Client: The target is a tRNA/helicase-type OB-fold nucleic acid binding protein, or one domain of it, from a mine drainage metagenome.

Target: MPASTPPKTFISDLRPSHTVTIEASVVQLDPVREITQRDGTKKKVRSGRLKDETGEVSLVLWGNEVELVVEGDHVRIIHGWVKDYQGQPQISLGWTGKLEKL

Starting minibinder: NKKLYKKYKKIFKKLKKIIKKYKIKKLAEDDPYEQSLIEEFLYLAENPSELKYYSPKAILKFIIKIIKIIIEKLKELKKKKQ

The two are predicted to dock like this:
Amino acid sequence: MPASTPPKTFISDLRPSHTVTIEASVVQLDPVREITQRDGTKKKVRSGRLKDETGEVSLVLWGNEVELVVEGDHVRIIHGWVKDYQGQPQISLGWTGKLEKL
Amino acid sequence: NKKLYKKYKKIFKKLKKIIKKYKIKKLAEDDPYEQSLIEEFLYLAENPSELKYYSPKAILKFIIKIIKIIIEKLKELKKKKQ
């Protein structure tokens, strides 16, 4: 089982269009919302914010991910995906990422 | 194993060419979830050494997901050209 953990990246060092591994606290979670996709199917989405010692970043959780965490959790996101959203970094788990509660 | 990772790297490169040729990313622009998956896939295709951090099963599932998105967008493109 290839289980090496990539090095941690600080939130202040996030760059869009990259995968990252971060450790952070969940400091804000919005209510779960549903959006309708182009093909008419519905998908859950949940926004929030993560904070480490260097800054804060927007978090988005999709589908069954929306129930993985609560405010106050300390988490490690392994191979999360960072994208640019309205000029700011936003992190999601992506297809390949995993979330661990610490 | 190394042979399987080599095969997946080649598949990523092939699918990257298809995504670019048919502008699949643009066809998915109104679906932020699909956009993020396509962008993540293209990143891994351009940085194939990172595939070692994932199990082969996870990589295969991602490949299958991307193929499904490509097929749906090509079907949509065909309908709009009629």

How does the binder sit?

Consultant: Its third helix lies across the site: Y33 rests on target K43 and W62, Y43 on target S17, H18, T19 and W81, and E40 hydrogen-bonds to the backbone of target W95. From helix 4, E50 bonds to target T19, while K61, F62 and K65 in helix 5 gather around target W95. All structures and binding effects here are computed predictions, not measurements.

Client: What does E40R+F62A do, in helices 3 and 5?

Consultant: It ranks worse than the starting design, our initial reference. Both original residues contact target W95, so the variant may lose its hold there, but it cannot be placed reliably enough to tell.

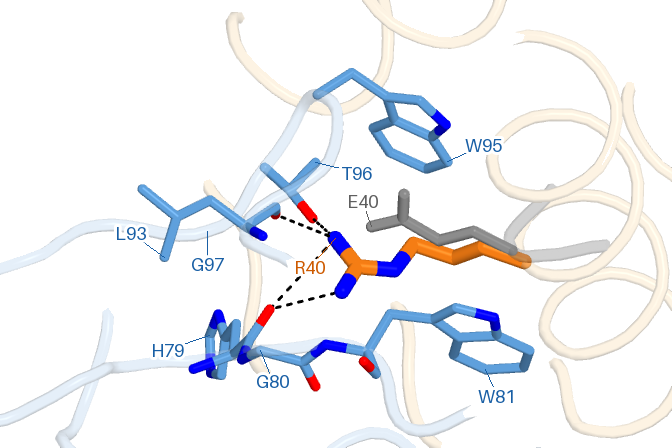
E40R near target W81 and W95, with the old side chain gray, the new one orange and target residues blue. The close-ups each come from a single predicted structure, whose polar contacts are dashed; the text goes by what most predictions agree on, which may be fewer bonds.

Client: And Y33D+E40I+K73A?

Consultant: It ranks about level with the reference. D33 forms a salt bridge with target K43, and A73 removes a positive charge near target R38. I40 still lies against target W81 and G94 but cannot hydrogen-bond to target W95. Gains and losses may cancel.

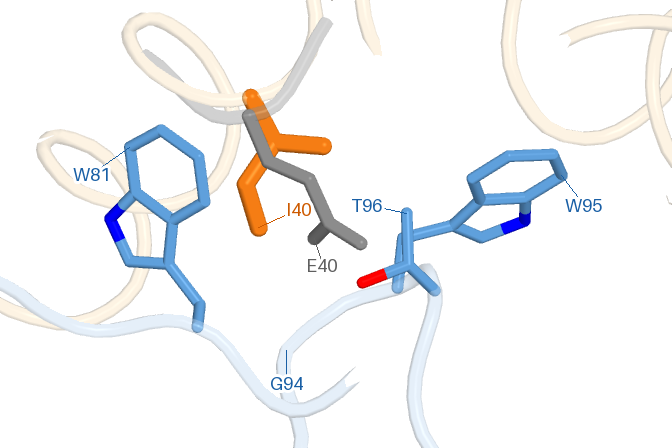
E40I beside target W81, G94 and W95.

Client: What about Y54L+A58E+K61D, in helix 5 and the loop before it?

Consultant: This is predicted to bind far more tightly and becomes the reference. L54 keeps the tyrosine's contacts with target H79 and T96, E58 gains a salt bridge to target K98, and D61 stays against target W95. Binder E50 also adds a hydrogen bond to target H79. More negative charge near a lysine plausibly helps, though no mutation is isolated.

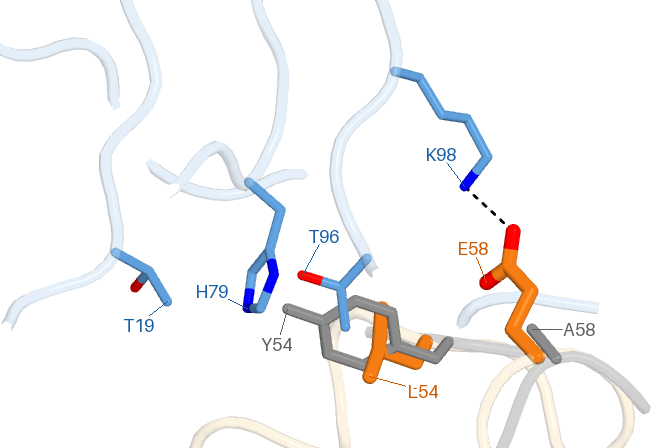
Y54L+A58E with target H79, T96 and K98.

Client: How does Y53E+S55V+E58Y fare, around that loop?

Consultant: Its rank hardly moves, so the reference stays. Y53's packing and E58's salt bridge give way to backbone hydrogen bonds with target M1, A3 and W95, plus packing against target M1, apparently an even trade.

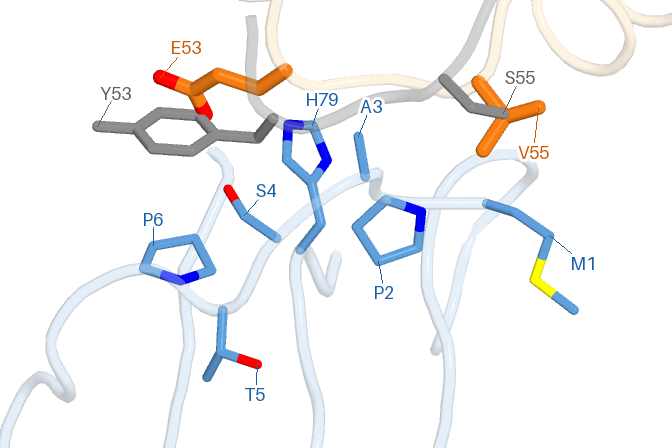
Y53E+S55V beside target M1 through P6 and H79.

Client: And E50D+E58N+E76H?

Consultant: That scores below the reference. D50, one carbon shorter, loses the hydrogen bonds to target T19 and H79, suggesting that reach matters. N58 exchanges the salt bridge for hydrogen bonds to target W95, while position 76 only grazes target R38 either way.

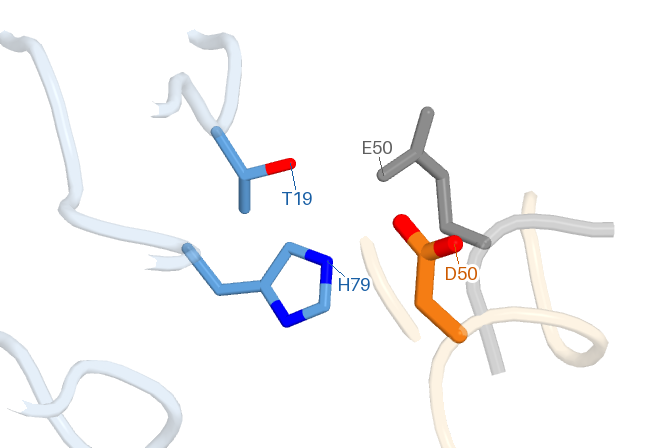
E50D with target T19 and H79.

Client: What happens with D31Q+Y43E?

Consultant: It ranks far lower. Q31, in a loop, trades a hydrogen bond to target Q37 for contact with target R38. E43 keeps only target W81 of the tyrosine's partners, and binder E50 loses its bond to target T19. A carboxylate probably substitutes poorly for a broad ring here.

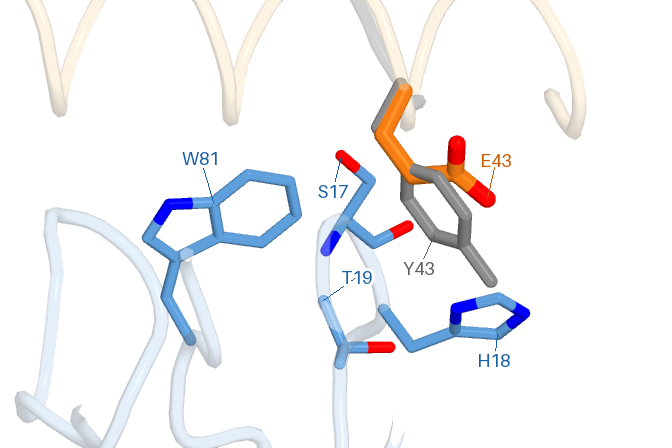
Y43E against target S17, H18, T19 and W81.

Client: And D31K+L37A?

Consultant: Predicted binding is essentially unchanged, and neither mutation is kept. K31 swaps the hydrogen bond to target Q37 for a salt bridge with target D39. A37 still reaches target W95 from helix 3, so a small residue seems tolerable there.

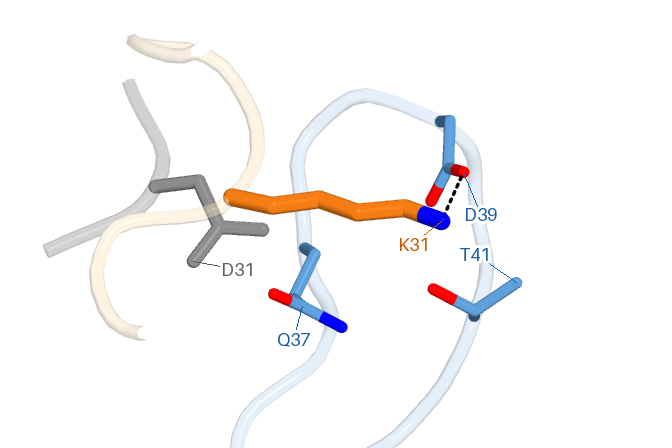
D31K near target Q37, D39 and T41.

Client: What about E40G+E50R+E72F?

Consultant: It scores far below the reference, with no dependable binding arrangement. Glycine removes E40's hydrogen bonds to target W95 and T96 and can destabilize a helix, while R50 reverses the charge facing target T19 and H79. Any relief from removing E72's charge near target D39 seems insufficient.

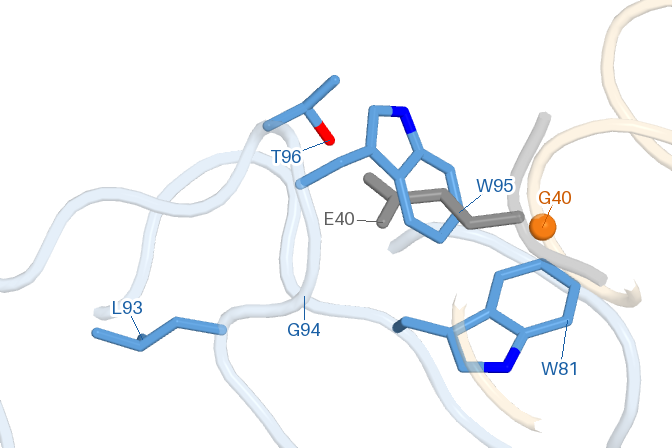
E40G among target W81, G94, W95 and T96.

Client: How about Q35K+Y43F+D61K?

Consultant: Together they are predicted to impair binding. F43 retains most ring contacts but, lacking the hydroxyl, loses target S17. K61 only brushes target W95, which D61 rests against. Position 35 has no stable contact before or after.

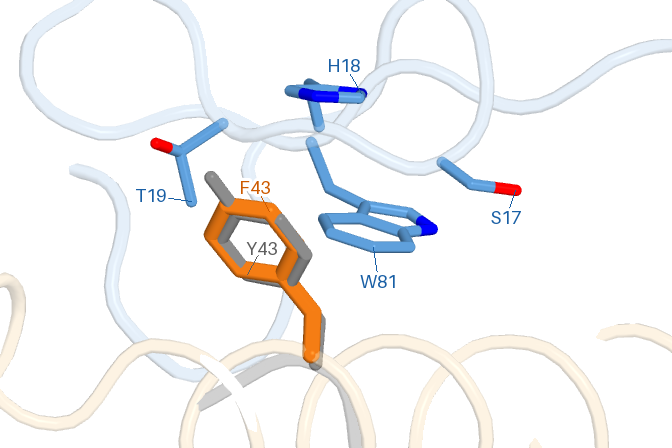
Y43F with target S17, H18, T19 and W81.

Client: And E58M+K73Y, both in helix 5?

Consultant: This variant ranks higher and becomes the reference. M58 gives up the salt bridge to target K98 and settles against target T96. Y73 leans on target R38 and hydrogen-bonds to it, where lysine had no lasting contact. Aromatic rings suit arginine's flat, charged end, but either mutation could drive the gain.

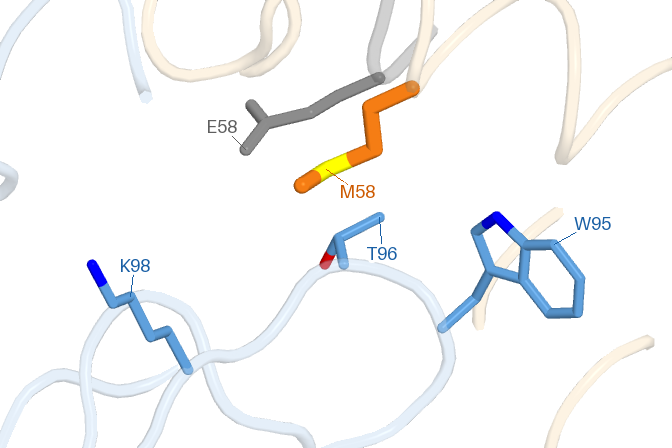
E58M near target W95, T96 and K98.

Client: What does Y33I+E50S+D61T do?

Consultant: It is predicted to bind far more weakly. I33 keeps target W62 but leaves target K43 for Q37. S50 is too short to bond with target T19 and H79, and T61 scarcely meets target W95, so several parts of the interface thin at once.

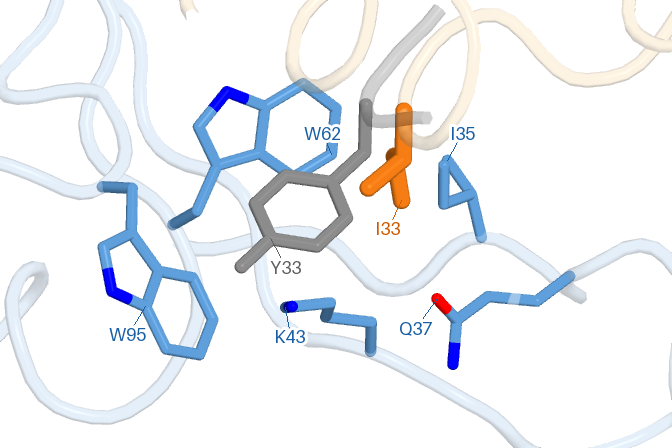
Y33I among target Q37, K43 and W62.

Client: And P32W+E40M+M58W?

Consultant: That ranks far worse, and its placement is uncertain. Methionine cannot reproduce E40's hydrogen bonds, but neither can the isoleucine tolerated earlier. The bulky tryptophans may therefore contribute, crowding the places where P32 meets target W62 and M58 meets target T96.

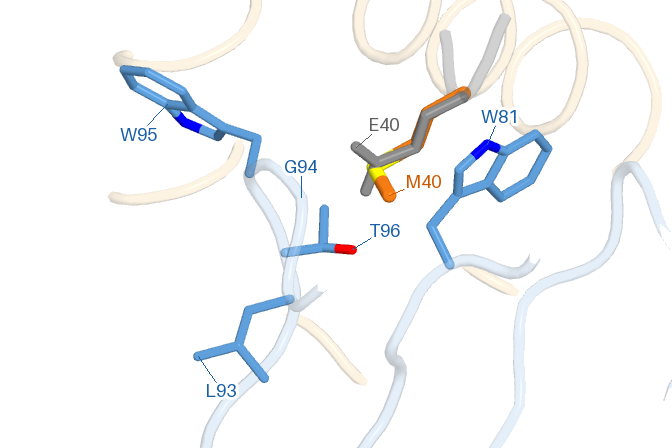
E40M beside target W81, G94, W95 and T96.

Client: What about E39W+Y53T+L54V?

Consultant: It scores below the reference. Despite its size, W39 in helix 3 only skims target W81, where glutamate sat closely. T53 loses the tyrosine's packing along target S4, T5, P6 and H79, and V54 keeps target T96 but no longer reaches H79.

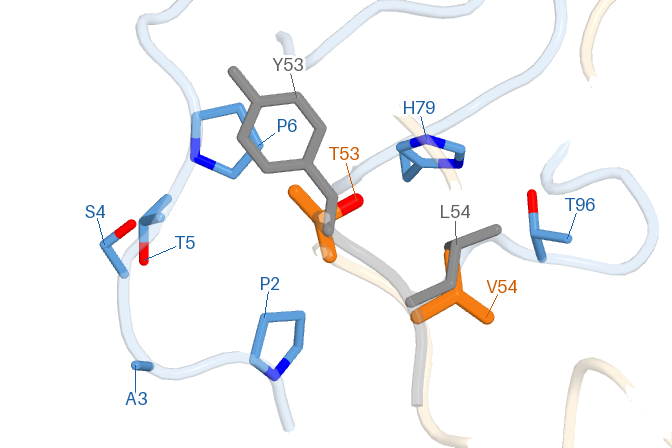
Y53T+L54V with target P2 through P6, H79 and T96.

Client: And E34L+E40G+F62W?

Consultant: Predicted binding is greatly impaired, and no trustworthy complex emerges. E34 has little contact to lose, so likelier causes are the loss of E40's hydrogen bonds or extra bulk where F62 fits against target W95 and T96.

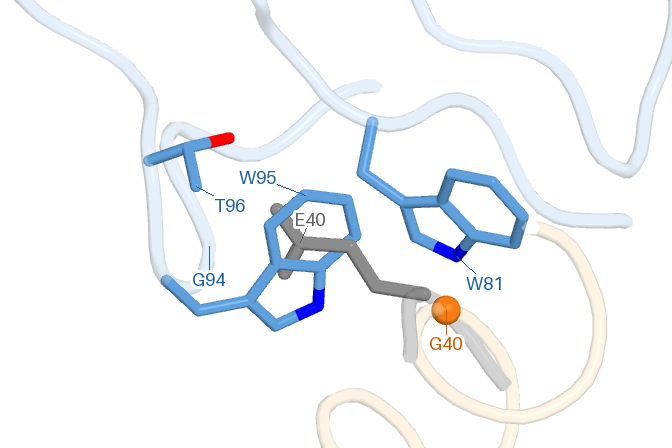
E40G near target W81, G94, W95 and T96.

Client: How does D31N+Y43L compare?

Consultant: It ranks far lower. Position 31 stays marginal, while L43 holds target W81 but loses target S17, H18 and T19. The binder shifts, breaking bonds from E40 to target T96 and from E50 to target H79. Hydrophobicity alone seems unable to replace the ring.

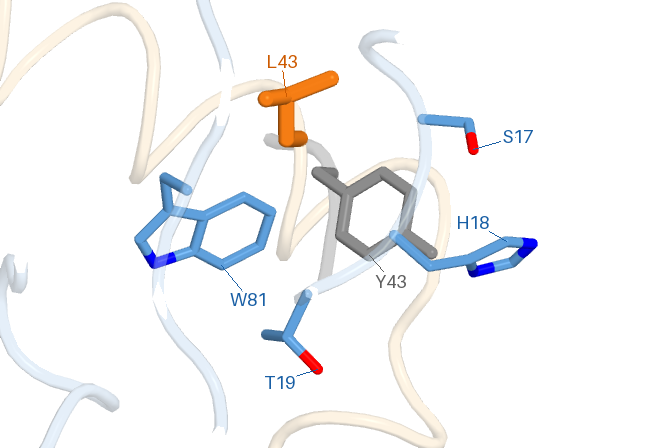
Y43L facing target S17, H18, T19 and W81.

Client: And Y33Q+Y73Q?

Consultant: The pair is predicted to bind more weakly. Q33 preserves contact with target K43 and W62, even adding a hydrogen bond to the lysine. Q73 largely lets go of target R38, and binder E76 loses its salt bridge there, making that side the likelier cause.

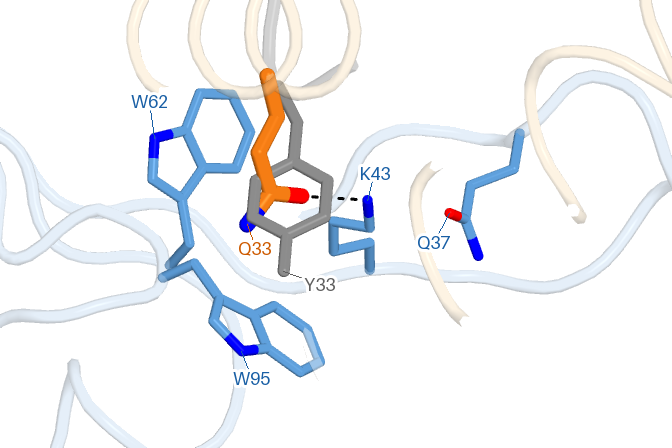
Y33Q beside target Q37, K43 and W62.

Client: What about E40K+K52E+M58V?

Consultant: It scores above the reference and replaces it. K40 hydrogen-bonds to the backbone of target H79, L93 and G94, instead of W95 and T96, while keeping a bond to the T96 side chain. Lysine donates to carbonyls where glutamate accepts from amides, which may explain why opposite charges both fit. E52, in helix 4, loses a faint contact, and V58 stays on target T96. Binder S36 also gains a bond to target K83.

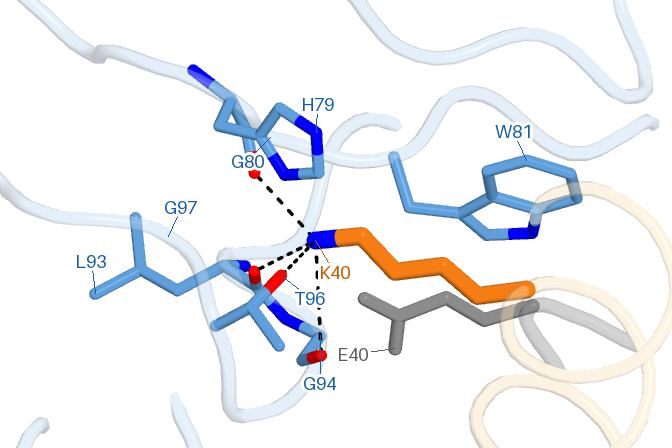
E40K among target H79, W81, L93, G94 and T96.

Client: And S36G+L37I+K40E, all in helix 3?

Consultant: That ranks worse. G36 loses the bond to target K83, I37 loses target G94, and E40 resumes its earlier bonds. This fits a preference for lysine at 40 without proving it.

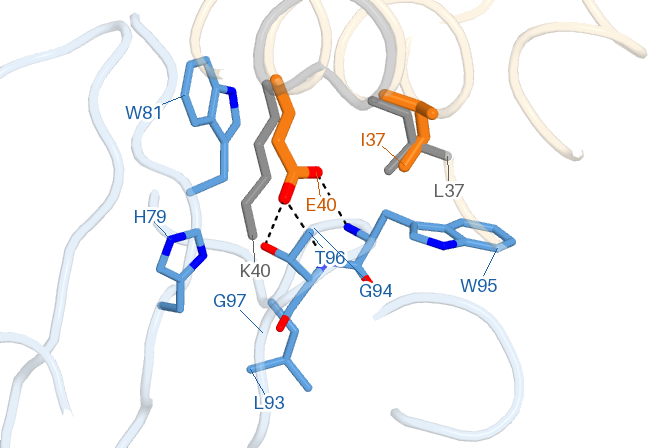
K40E+L37I with target H79, W81, G94 and W95.

Client: What does F62M+K65F do?

Consultant: It scores far below the reference. Both original side chains lie against target W95, and the replacements may disturb that fit, but without a reliable placement the contacts cannot settle why.

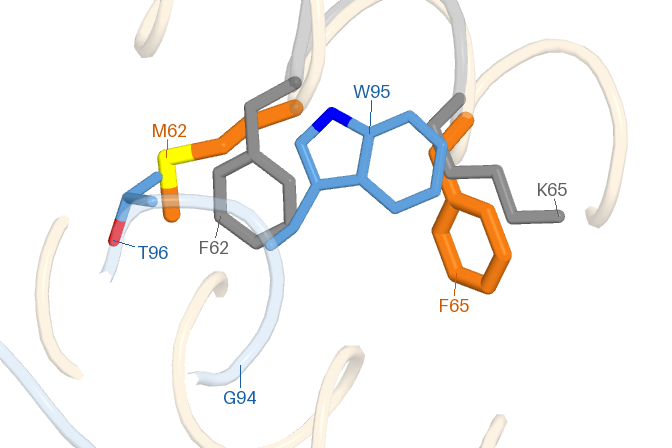
F62M+K65F laid onto the reference's pose, beside target G94, W95 and T96.

Client: Which design is best overall?

Consultant: The one carrying E40K+K52E+Y54L+A58V+K61D+K73Y relative to the start. It ranks far better than the starting design, with a confidently predicted interface.

Final design: NKKLYKKYKKIFKKLKKIIKKYKIKKLAEDDPYEQSLIEKFLYLAENPSELEYLSPKVILDFIIKIIKIIIEYLKELKKKKQ

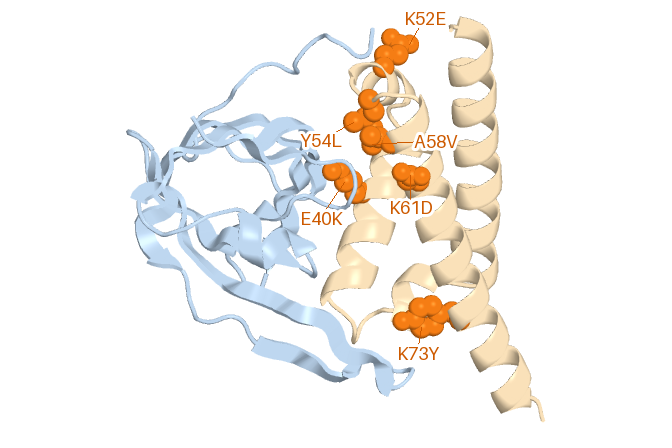
The final complex, target pale blue and binder pale orange, with side chains that differ from the start as orange spheres.

Client: So what does this target want from a binder?

Consultant: The mutations come in groups, so single-position lessons are inferences. At the center, the predictions favor a long side chain at 40 that bonds to the target backbone, apparently lysine ahead of glutamate. They favor tyrosine at 43 across target H18, T19 and W81, and glutamate at 50 reaching target T19 and H79. Around target W95 and T96, they favor F62 with D61 and K65, plus modest hydrophobic residues at 54 and 58. At the edge, tyrosine at 73 suits target R38.

They disfavor glycine at 40, losing the ring at 43, shortening 50 or reversing its charge, and replacing F62, since every variant that alters that phenylalanine lacks a dependable predicted complex.